User: A tyrosine on a strand of the target, ringed by hydrophobic antibody side chains, marks this site on the SSB domain of Rickettsia prowazekii single-stranded DNA-binding protein.

The target is: LNKVILIGNVGRDPEIRTTGEGKKIINLSLATTETWKDRITSERKERTEWHRVVIFSEGLVSIVERYVTKGSKLYIEGSLQTRKWNDNSGQEKYTTEVVLQNFNSQL

The starting antibody Fv is: VH: QVQLVQSGAEVKKPGASVKVSCKAFGYTDYFGMIHWVRQAPGQGLEWVGWIITLSGETNYAQKFQGRVTMTRDTSISTAYMELSRLRSDDTAVYYCARAAGIVLALNIWGQGTMVTVSS VL: DIQMTQSPSSVSASVGDRVTIACRASESIILGLNWYQQRPGKAPQLLIYAVDYLQSGVPSRFSGSGSGTDFTLTINSLQPEDFATYYCQQSSLETSTFGGGTKLEIK

Predicted starting complex, target first:
């Protein structure tokens, strides 16, 4: 099982890219914020994590392109994928992304 | 394909509680965000709330706060809605439905469970 | 919460007619405006999502339009299977609200 669920806010307007085959792909930066009460002090605590989200599904790309902007609150279901790449100095680097491949997929 | 199958009809007295089940069947190990929607006889659709079945996180319509509890058992791919302190105007068909995509459209529905509350 | 007003509450029409059903929101809706069809004794079925996207398997005689607070479902060339009740829905993570429904009856 490889499944990720996020509810969060888009950090900047979606980045739209076109593949060599002419298909549109979207890159999103999505922020998730946890809030809890400290058991000892009763203070409210927060932690924000940032996630890289990539959308390959044509249906989702269309909707995101039309309607999603910085600050949009989204519920997404995707999977983790880690890609390898080389930086300018030739070092191998790894980036983990949450990938959405099917807008109408049953989960 | 995912299918949602609900528990059978229930008859309850005012003041009682009811727990309706919604079992998911399909290819996946995970069955998504489940919404509950009710429909009183001859009336329209009314949203009750949702549960994210992976985490158990819930959100309830204001009207039902304090009376509804949504739970799940991921080991048997089943979601539950329990409604307490029943009254006659809770008589309705209760549907579970799976939300799809970022629009939260309800693309798969259970068959409905009739709950009748009468003296 | 957003209130959804559907009109008319019922309409009589003949096979082959064109019918429009209106849905008005008390506040602007950007994304989560969906339409459902419910046949007597059956569960509702998703017809249109995100204002104007047809759900898979829905005939092209159905279309959606609108923006802001005013939305329309149009059925061109009614067929016998189209006589049902139709609901609009505003959906968000915070709340979901259905319109009161429009019953479409054979004349």

How do they meet?

Advisor: All structures and outcomes here are computational predictions, judged at the interface, not measurements. Binder residues are marked VH or VL, the rest are the target's, and numbering is sequential along each chain. That tyrosine, Tyr75, touches VH Met33, VH Ile52, VH Leu104 and VL Leu93. VL also covers the helix carrying Ser62, Ile63, Arg66 and Tyr67. Each step is compared with the baseline, the best design so far.

User: VH Gly32 grazes Tyr75 and Glu77, and VL Asp52 forms a salt bridge with Arg66. Would VH Gly32Met + VL Asp52Glu help or hurt the interaction?

Advisor: Hurt, by prediction. The glutamate keeps the bridge, but the pose shifts and VL loses packing against Tyr67. Methionine may be too bulky here.

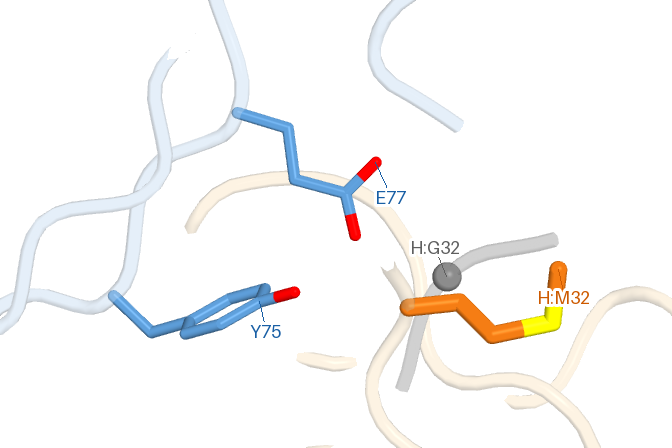
VH Gly32Met near Tyr75 and Glu77, with the old residue gray, the new orange and the target blue. In every panel, a dashed line is a polar contact in that particular model; the description keeps to bonds found in a majority of the models.

User: VH Phe31 has no stable contact, while VL Ile30 and VL Leu31 rest against Tyr67. Does VH Phe31Ile + VL Ile30Arg + VL Leu31Phe hold the target more tightly?

Advisor: Seemingly yes, as modelled, and it becomes the baseline. VH Ile31 meets Leu1 and Lys3, its backbone hydrogen-bonding to the latter. VL Arg30 hydrogen-bonds to Thr69 and the Tyr67 backbone, while VL Phe31 lies against Tyr67. Polar bonds beside aromatic packing may suit the helix end, though no replacement is isolated.

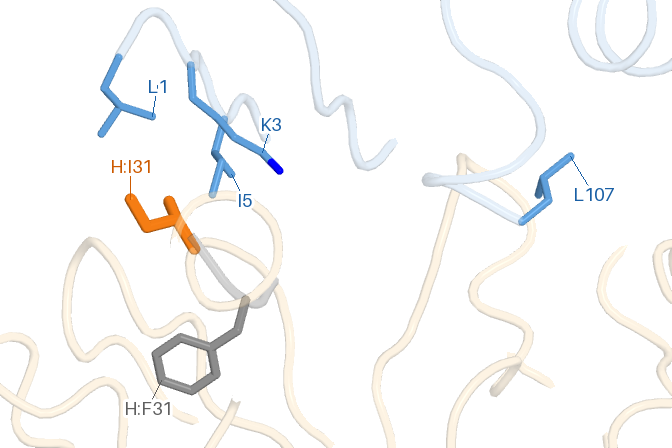
VH Phe31Ile near Leu1, Lys3 and Ile5.

User: VH Val103 touches Ile63, VL Phe31 touches Tyr67, and VL Tyr53 hydrogen-bonds to Ser62 and Arg66. Describe the change in predicted affinity from VH Val103Thr + VL Phe31Tyr + VL Tyr53Phe.

Advisor: Predicted affinity falls. Both rings still pack, but VL Phe53 lacks the hydrogen-bonding hydroxyl, and the more polar VH Thr103 only skims Ile63. Either loss could matter.

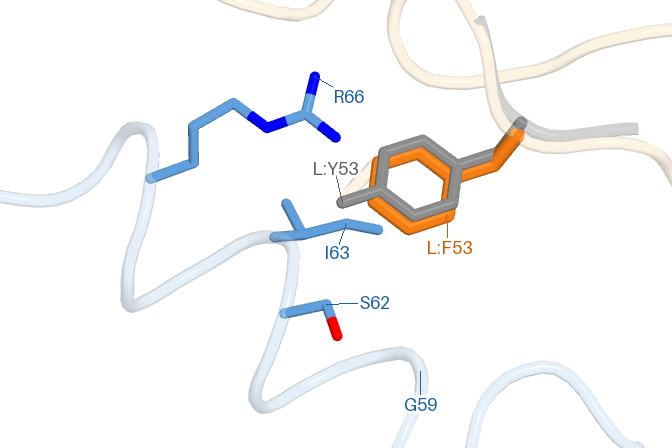
VL Tyr53Phe near Ser62, Ile63 and Arg66.

User: VH Gly32 grazes the strands, VH Val103 touches Ile63, and VL Gln55 has no stable partner. Is binding lower or higher after VH Gly32His + VH Val103Leu + VL Gln55Met?

Advisor: Predicted binding is far lower. The histidine presses against Lys3, Ile5 and Glu77, the leucine extends to Phe103 and Asn104, and the methionine stays free. The pose shifts, suggesting that added bulk displaces the binder.

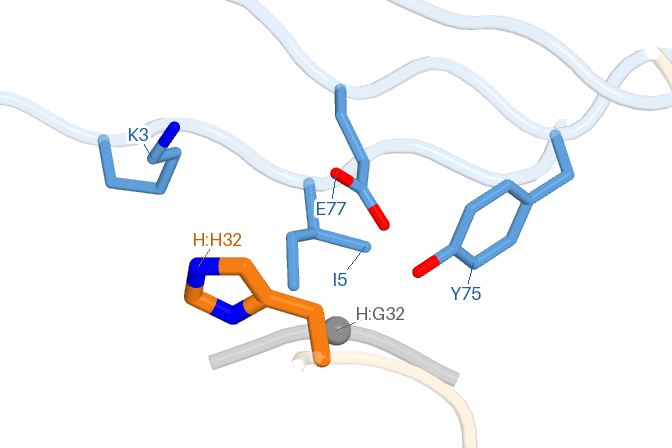
VH Gly32His near Lys3, Ile5, Tyr75 and Glu77.

User: VH Leu104 touches Tyr75, VL Tyr53 bonds to the helix, and VL Gln55 is free. Would VH Leu104Val + VL Tyr53Ser + VL Gln55Lys help or hurt?

Advisor: It is predicted to hurt badly. The valine loses Tyr75, the serine and lysine only skim the target, and the binder moves. The shortened side chains probably cannot reach strand and helix properly.

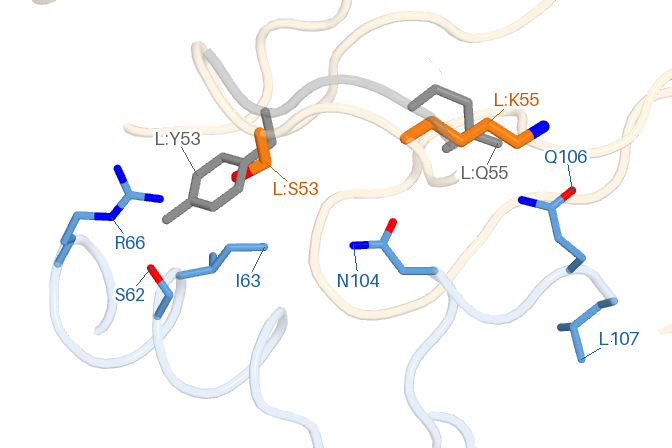
VL Tyr53Ser + VL Gln55Lys near Ile63, Arg66, Asn104 and Gln106.

User: VH Ile31 touches Leu1 and Lys3, VH Leu54 touches Ile5, and VH Gly101 grazes Tyr75. Does VH Ile31Phe + VH Leu54Glu + VH Gly101Pro hold on more tightly?

Advisor: Slightly, in the prediction, making this the baseline. The phenylalanine only brushes Lys3, but the glutamate forms a salt bridge there and keeps Ile5. The proline nestles against Tyr75, Ile76 and Glu77, and VH Ile102 gains a backbone-to-backbone hydrogen bond with Tyr75. Charge pairing and a stiffer loop may both contribute.

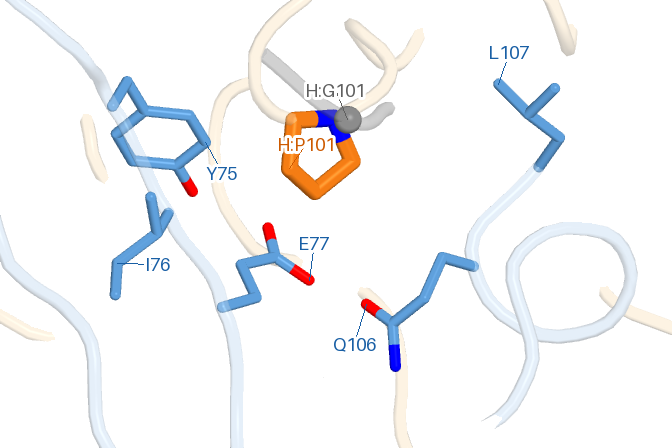
VH Gly101Pro near Tyr75, Ile76 and Glu77.

User: VH Phe31 brushes Lys3, VH Glu54 pairs with it, and VH Glu57 grazes Ile7. How does predicted affinity change with VH Phe31Ile + VH Glu54Leu + VH Glu57Leu?

Advisor: Predicted affinity holds steady, so the baseline stays. The bridge disappears, but VH Leu54 keeps Ile5. VH Tyr30 gains packing on Lys3 and Ile5 and a hydrogen bond to Tyr75, perhaps compensating.

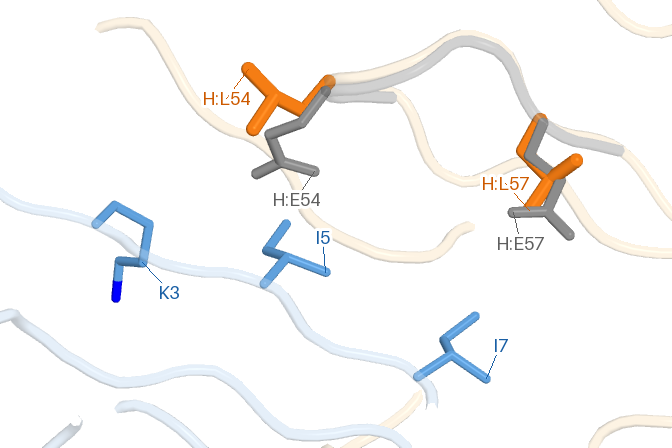
VH Glu54Leu + VH Glu57Leu near Lys3, Ile5 and Ile7.

User: VH Glu54 pairs with Lys3, VH Val103 touches Ile63, and VH Asn107 touches the target's Leu107. Is binding lower or higher after VH Glu54Leu + VH Val103Thr + VH Asn107Ile?

Advisor: Neither; computed binding is essentially the same, and the baseline stands. Bridges to Lys3 and Lys73 vanish, while the threonine meets Phe103 and VH Asp29 meets Leu1 and Lys3. Gains and losses may cancel.

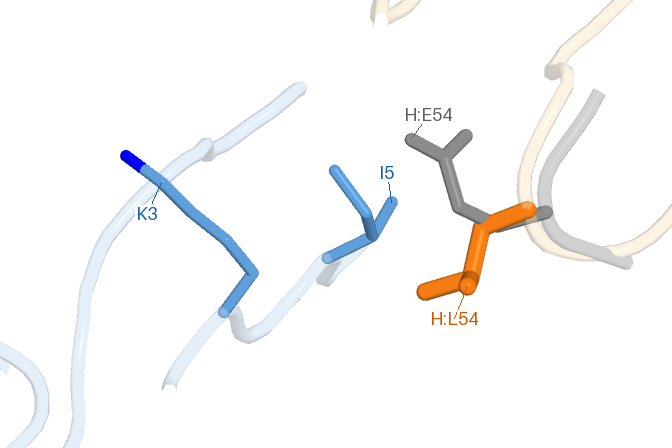
VH Glu54Leu near Lys3 and Ile5.

User: VL Val51 grazes Tyr67, VL Tyr53 bonds to the helix, and VL Leu93 touches Ile7, Lys73 and Tyr75. Would VL Val51Trp + VL Tyr53Ala + VL Leu93Tyr help or hurt?

Advisor: Hurt greatly, by prediction. The tryptophan lies against Tyr67, but the alanine loses the helix and VL Tyr93 misses Tyr75. Those losses likely outweigh the new packing.

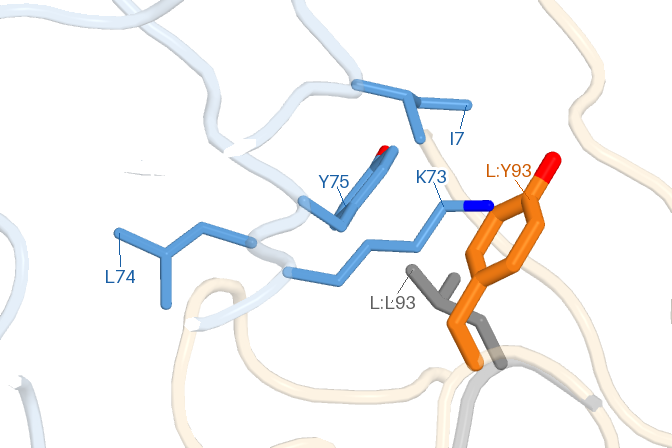
VL Leu93Tyr near Ile7, Lys73 and Tyr75.

User: VH Asp29 has no stable partner, and VH Phe31 brushes Lys3. Does VH Asp29Ser + VH Phe31Ile hold on more tightly?

Advisor: Seemingly not; its modelled grip stays similar, and neither replacement is kept. The serine skims Leu1, the isoleucine is free, and the Lys3 bridge lapses. This edge appears tolerant.

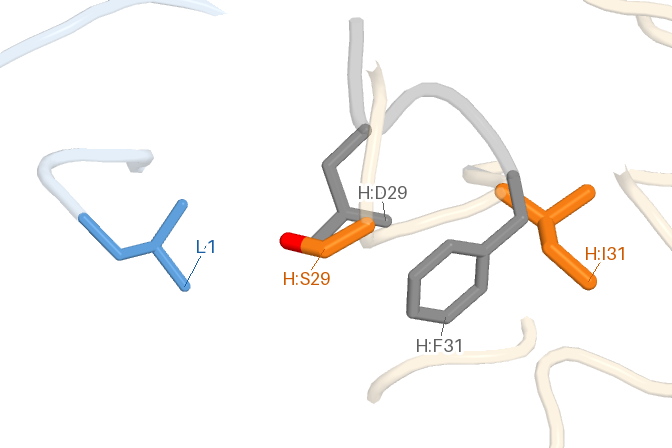
VH Asp29Ser + VH Phe31Ile near Leu1.

User: VH Glu57 grazes Ile7, VL Arg30 bonds to Tyr67 and Thr69, and VL Phe31 touches Ile63 and Tyr67. Describe the predicted effect of VH Glu57Leu + VL Arg30Gly + VL Phe31Tyr.

Advisor: Predicted affinity holds steady, leaving the baseline unchanged. The leucine still only grazes Ile7, and the tyrosine preserves the ring's packing. Glycine gives up the arginine's hydrogen bonds, suggesting they are dispensable.

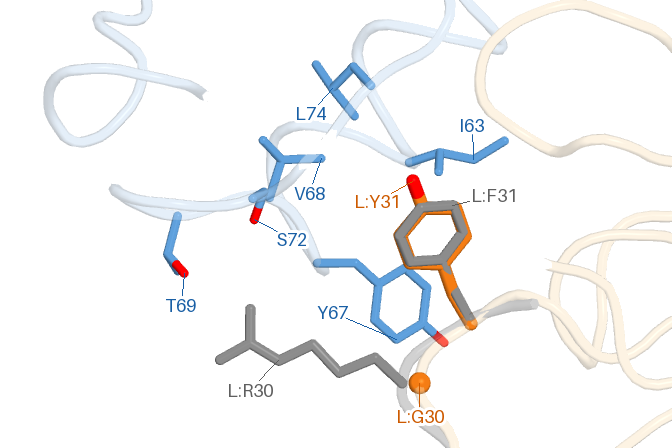
VL Arg30Gly + VL Phe31Tyr near Ile63, Tyr67 and Thr69.

User: VH Glu57 grazes Ile7, and VH Asn107 touches Leu107. Is binding lower or higher after VH Glu57Leu + VH Asn107Ile?

Advisor: Slightly higher, as computed, and this becomes the baseline. Both new side chains make only glancing contact, though VH Pro101 now reaches Phe103. Each replacement also appears in a neutral step, and the contacts do not clearly explain the gain.

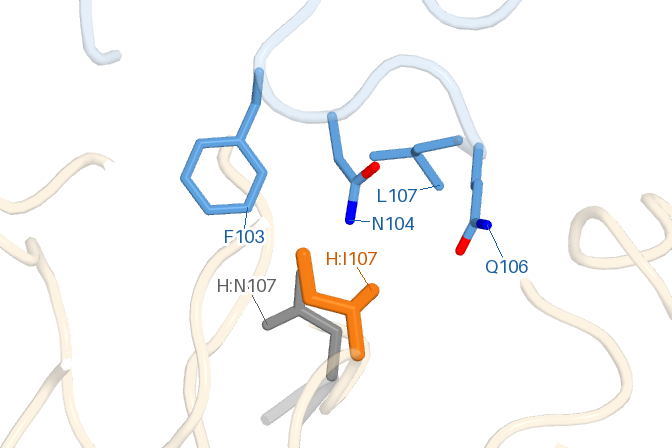
VH Asn107Ile near Phe103 and Leu107.

User: VH Arg98 pairs with Glu77 near the like-charged Lys3, VH Ile102 touches Leu60 and Ile76, and VL Phe31 touches Ile63 and Tyr67. Would VH Arg98Gly + VH Ile102Val + VL Phe31Met help or hurt?

Advisor: It is expected to hurt. The methionine keeps its helix contacts, but the glycine loses Glu77, the valine loses Ile76, and VH Glu54 parts from Lys3. Lost pairing and packing may outweigh any relief from repulsion.

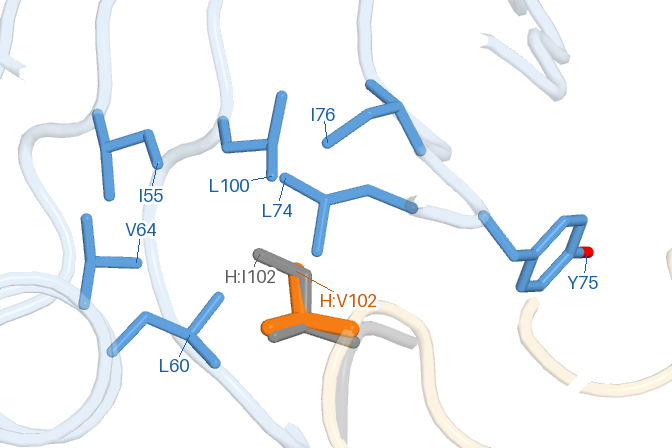
VH Ile102Val near Leu60, Tyr75 and Ile76.

User: VH Gly32 grazes Lys3, Tyr75 and Glu77, and VL Val51 grazes Tyr67. Does VH Gly32Asn + VL Val51Leu hold on more tightly?

Advisor: Seemingly not; its predicted grip stays similar, and the baseline remains. The asparagine hydrogen-bonds to Lys3 and Glu77, and the leucine rests on Tyr67. VH Pro101 loses Phe103, possibly offsetting these gains.

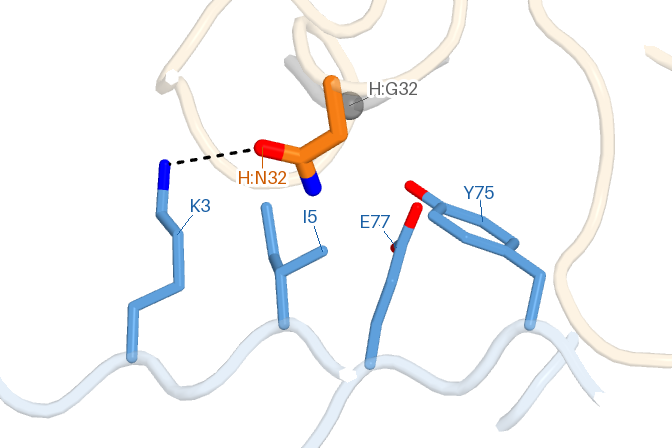
VH Gly32Asn near Lys3, Ile5, Tyr75 and Glu77.

User: VH Leu57 grazes Ile7, VH Val103 touches Ile63, and VL Arg30 bonds to Tyr67 and Thr69. Is binding lower or higher after VH Leu57Lys + VH Val103Thr + VL Arg30Gly?

Advisor: Neither; it is predicted to be essentially the same. The lysine skims Ile7, the threonine skims Ile63, and the glycine loses contact. These positions seem forgiving, though a new hydrogen bond from VH Tyr30 to Glu77 may compensate.

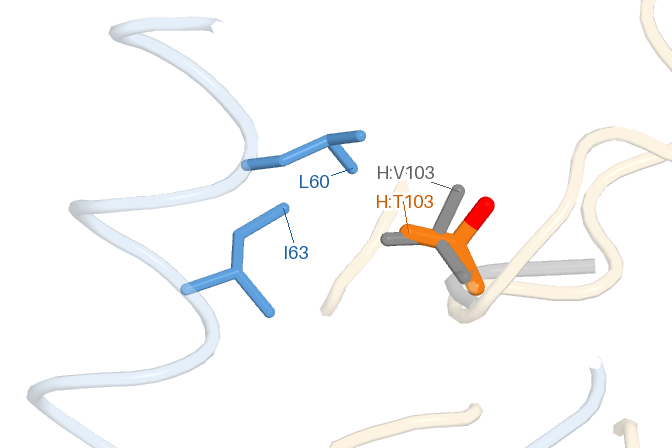
VH Val103Thr near Leu60 and Ile63.

User: Which design ranks best overall?

Advisor: The last baseline, predicted to bind far better than the start. It carries VH Leu54Glu + VH Glu57Leu + VH Gly101Pro + VH Asn107Ile + VL Ile30Arg + VL Leu31Phe.

Its sequence is: VH: QVQLVQSGAEVKKPGASVKVSCKAFGYTDYFGMIHWVRQAPGQGLEWVGWIITESGLTNYAQKFQGRVTMTRDTSISTAYMELSRLRSDDTAVYYCARAAPIVLALIIWGQGTMVTVSS VL: DIQMTQSPSSVSASVGDRVTIACRASESIRFGLNWYQQRPGKAPQLLIYAVDYLQSGVPSRFSGSGSGTDFTLTINSLQPEDFATYYCQQSSLETSTFGGGTKLEIK

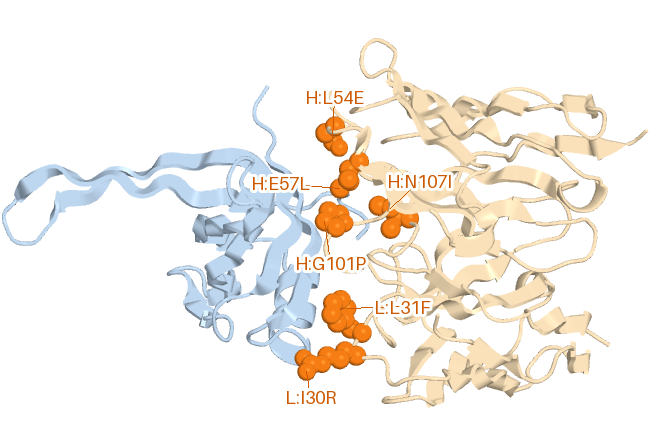
The final complex, with the target pale blue, the binder pale orange and side chains differing from the start as orange spheres.

User: What does this target want from a binder?

Advisor: The predictions favor hydrophobic packing around Tyr75 from VH Met33, VH Ile52, VH Pro101, VH Leu104 and VL Leu93, with VH Ile102 pairing along the strand's backbone. On the helix, they favor an aromatic ring at VL 31 and tyrosine at VL 53, which both packs and hydrogen-bonds. Complementary charges border these patches: VL Asp52 with Arg66, VL Glu94 with Lys73, VH Arg98 with Glu77 and, less critically, VH Glu54 with Lys3. VH 31, VH 57 and VL 30 tolerate variety.

Because replacements come in groups, individual blame is uncertain. Still, the predictions disfavor methionine or histidine at VH 32, shorter side chains at VH 98, VH 102 or VH 104, and, most consistently, giving up VL Tyr53.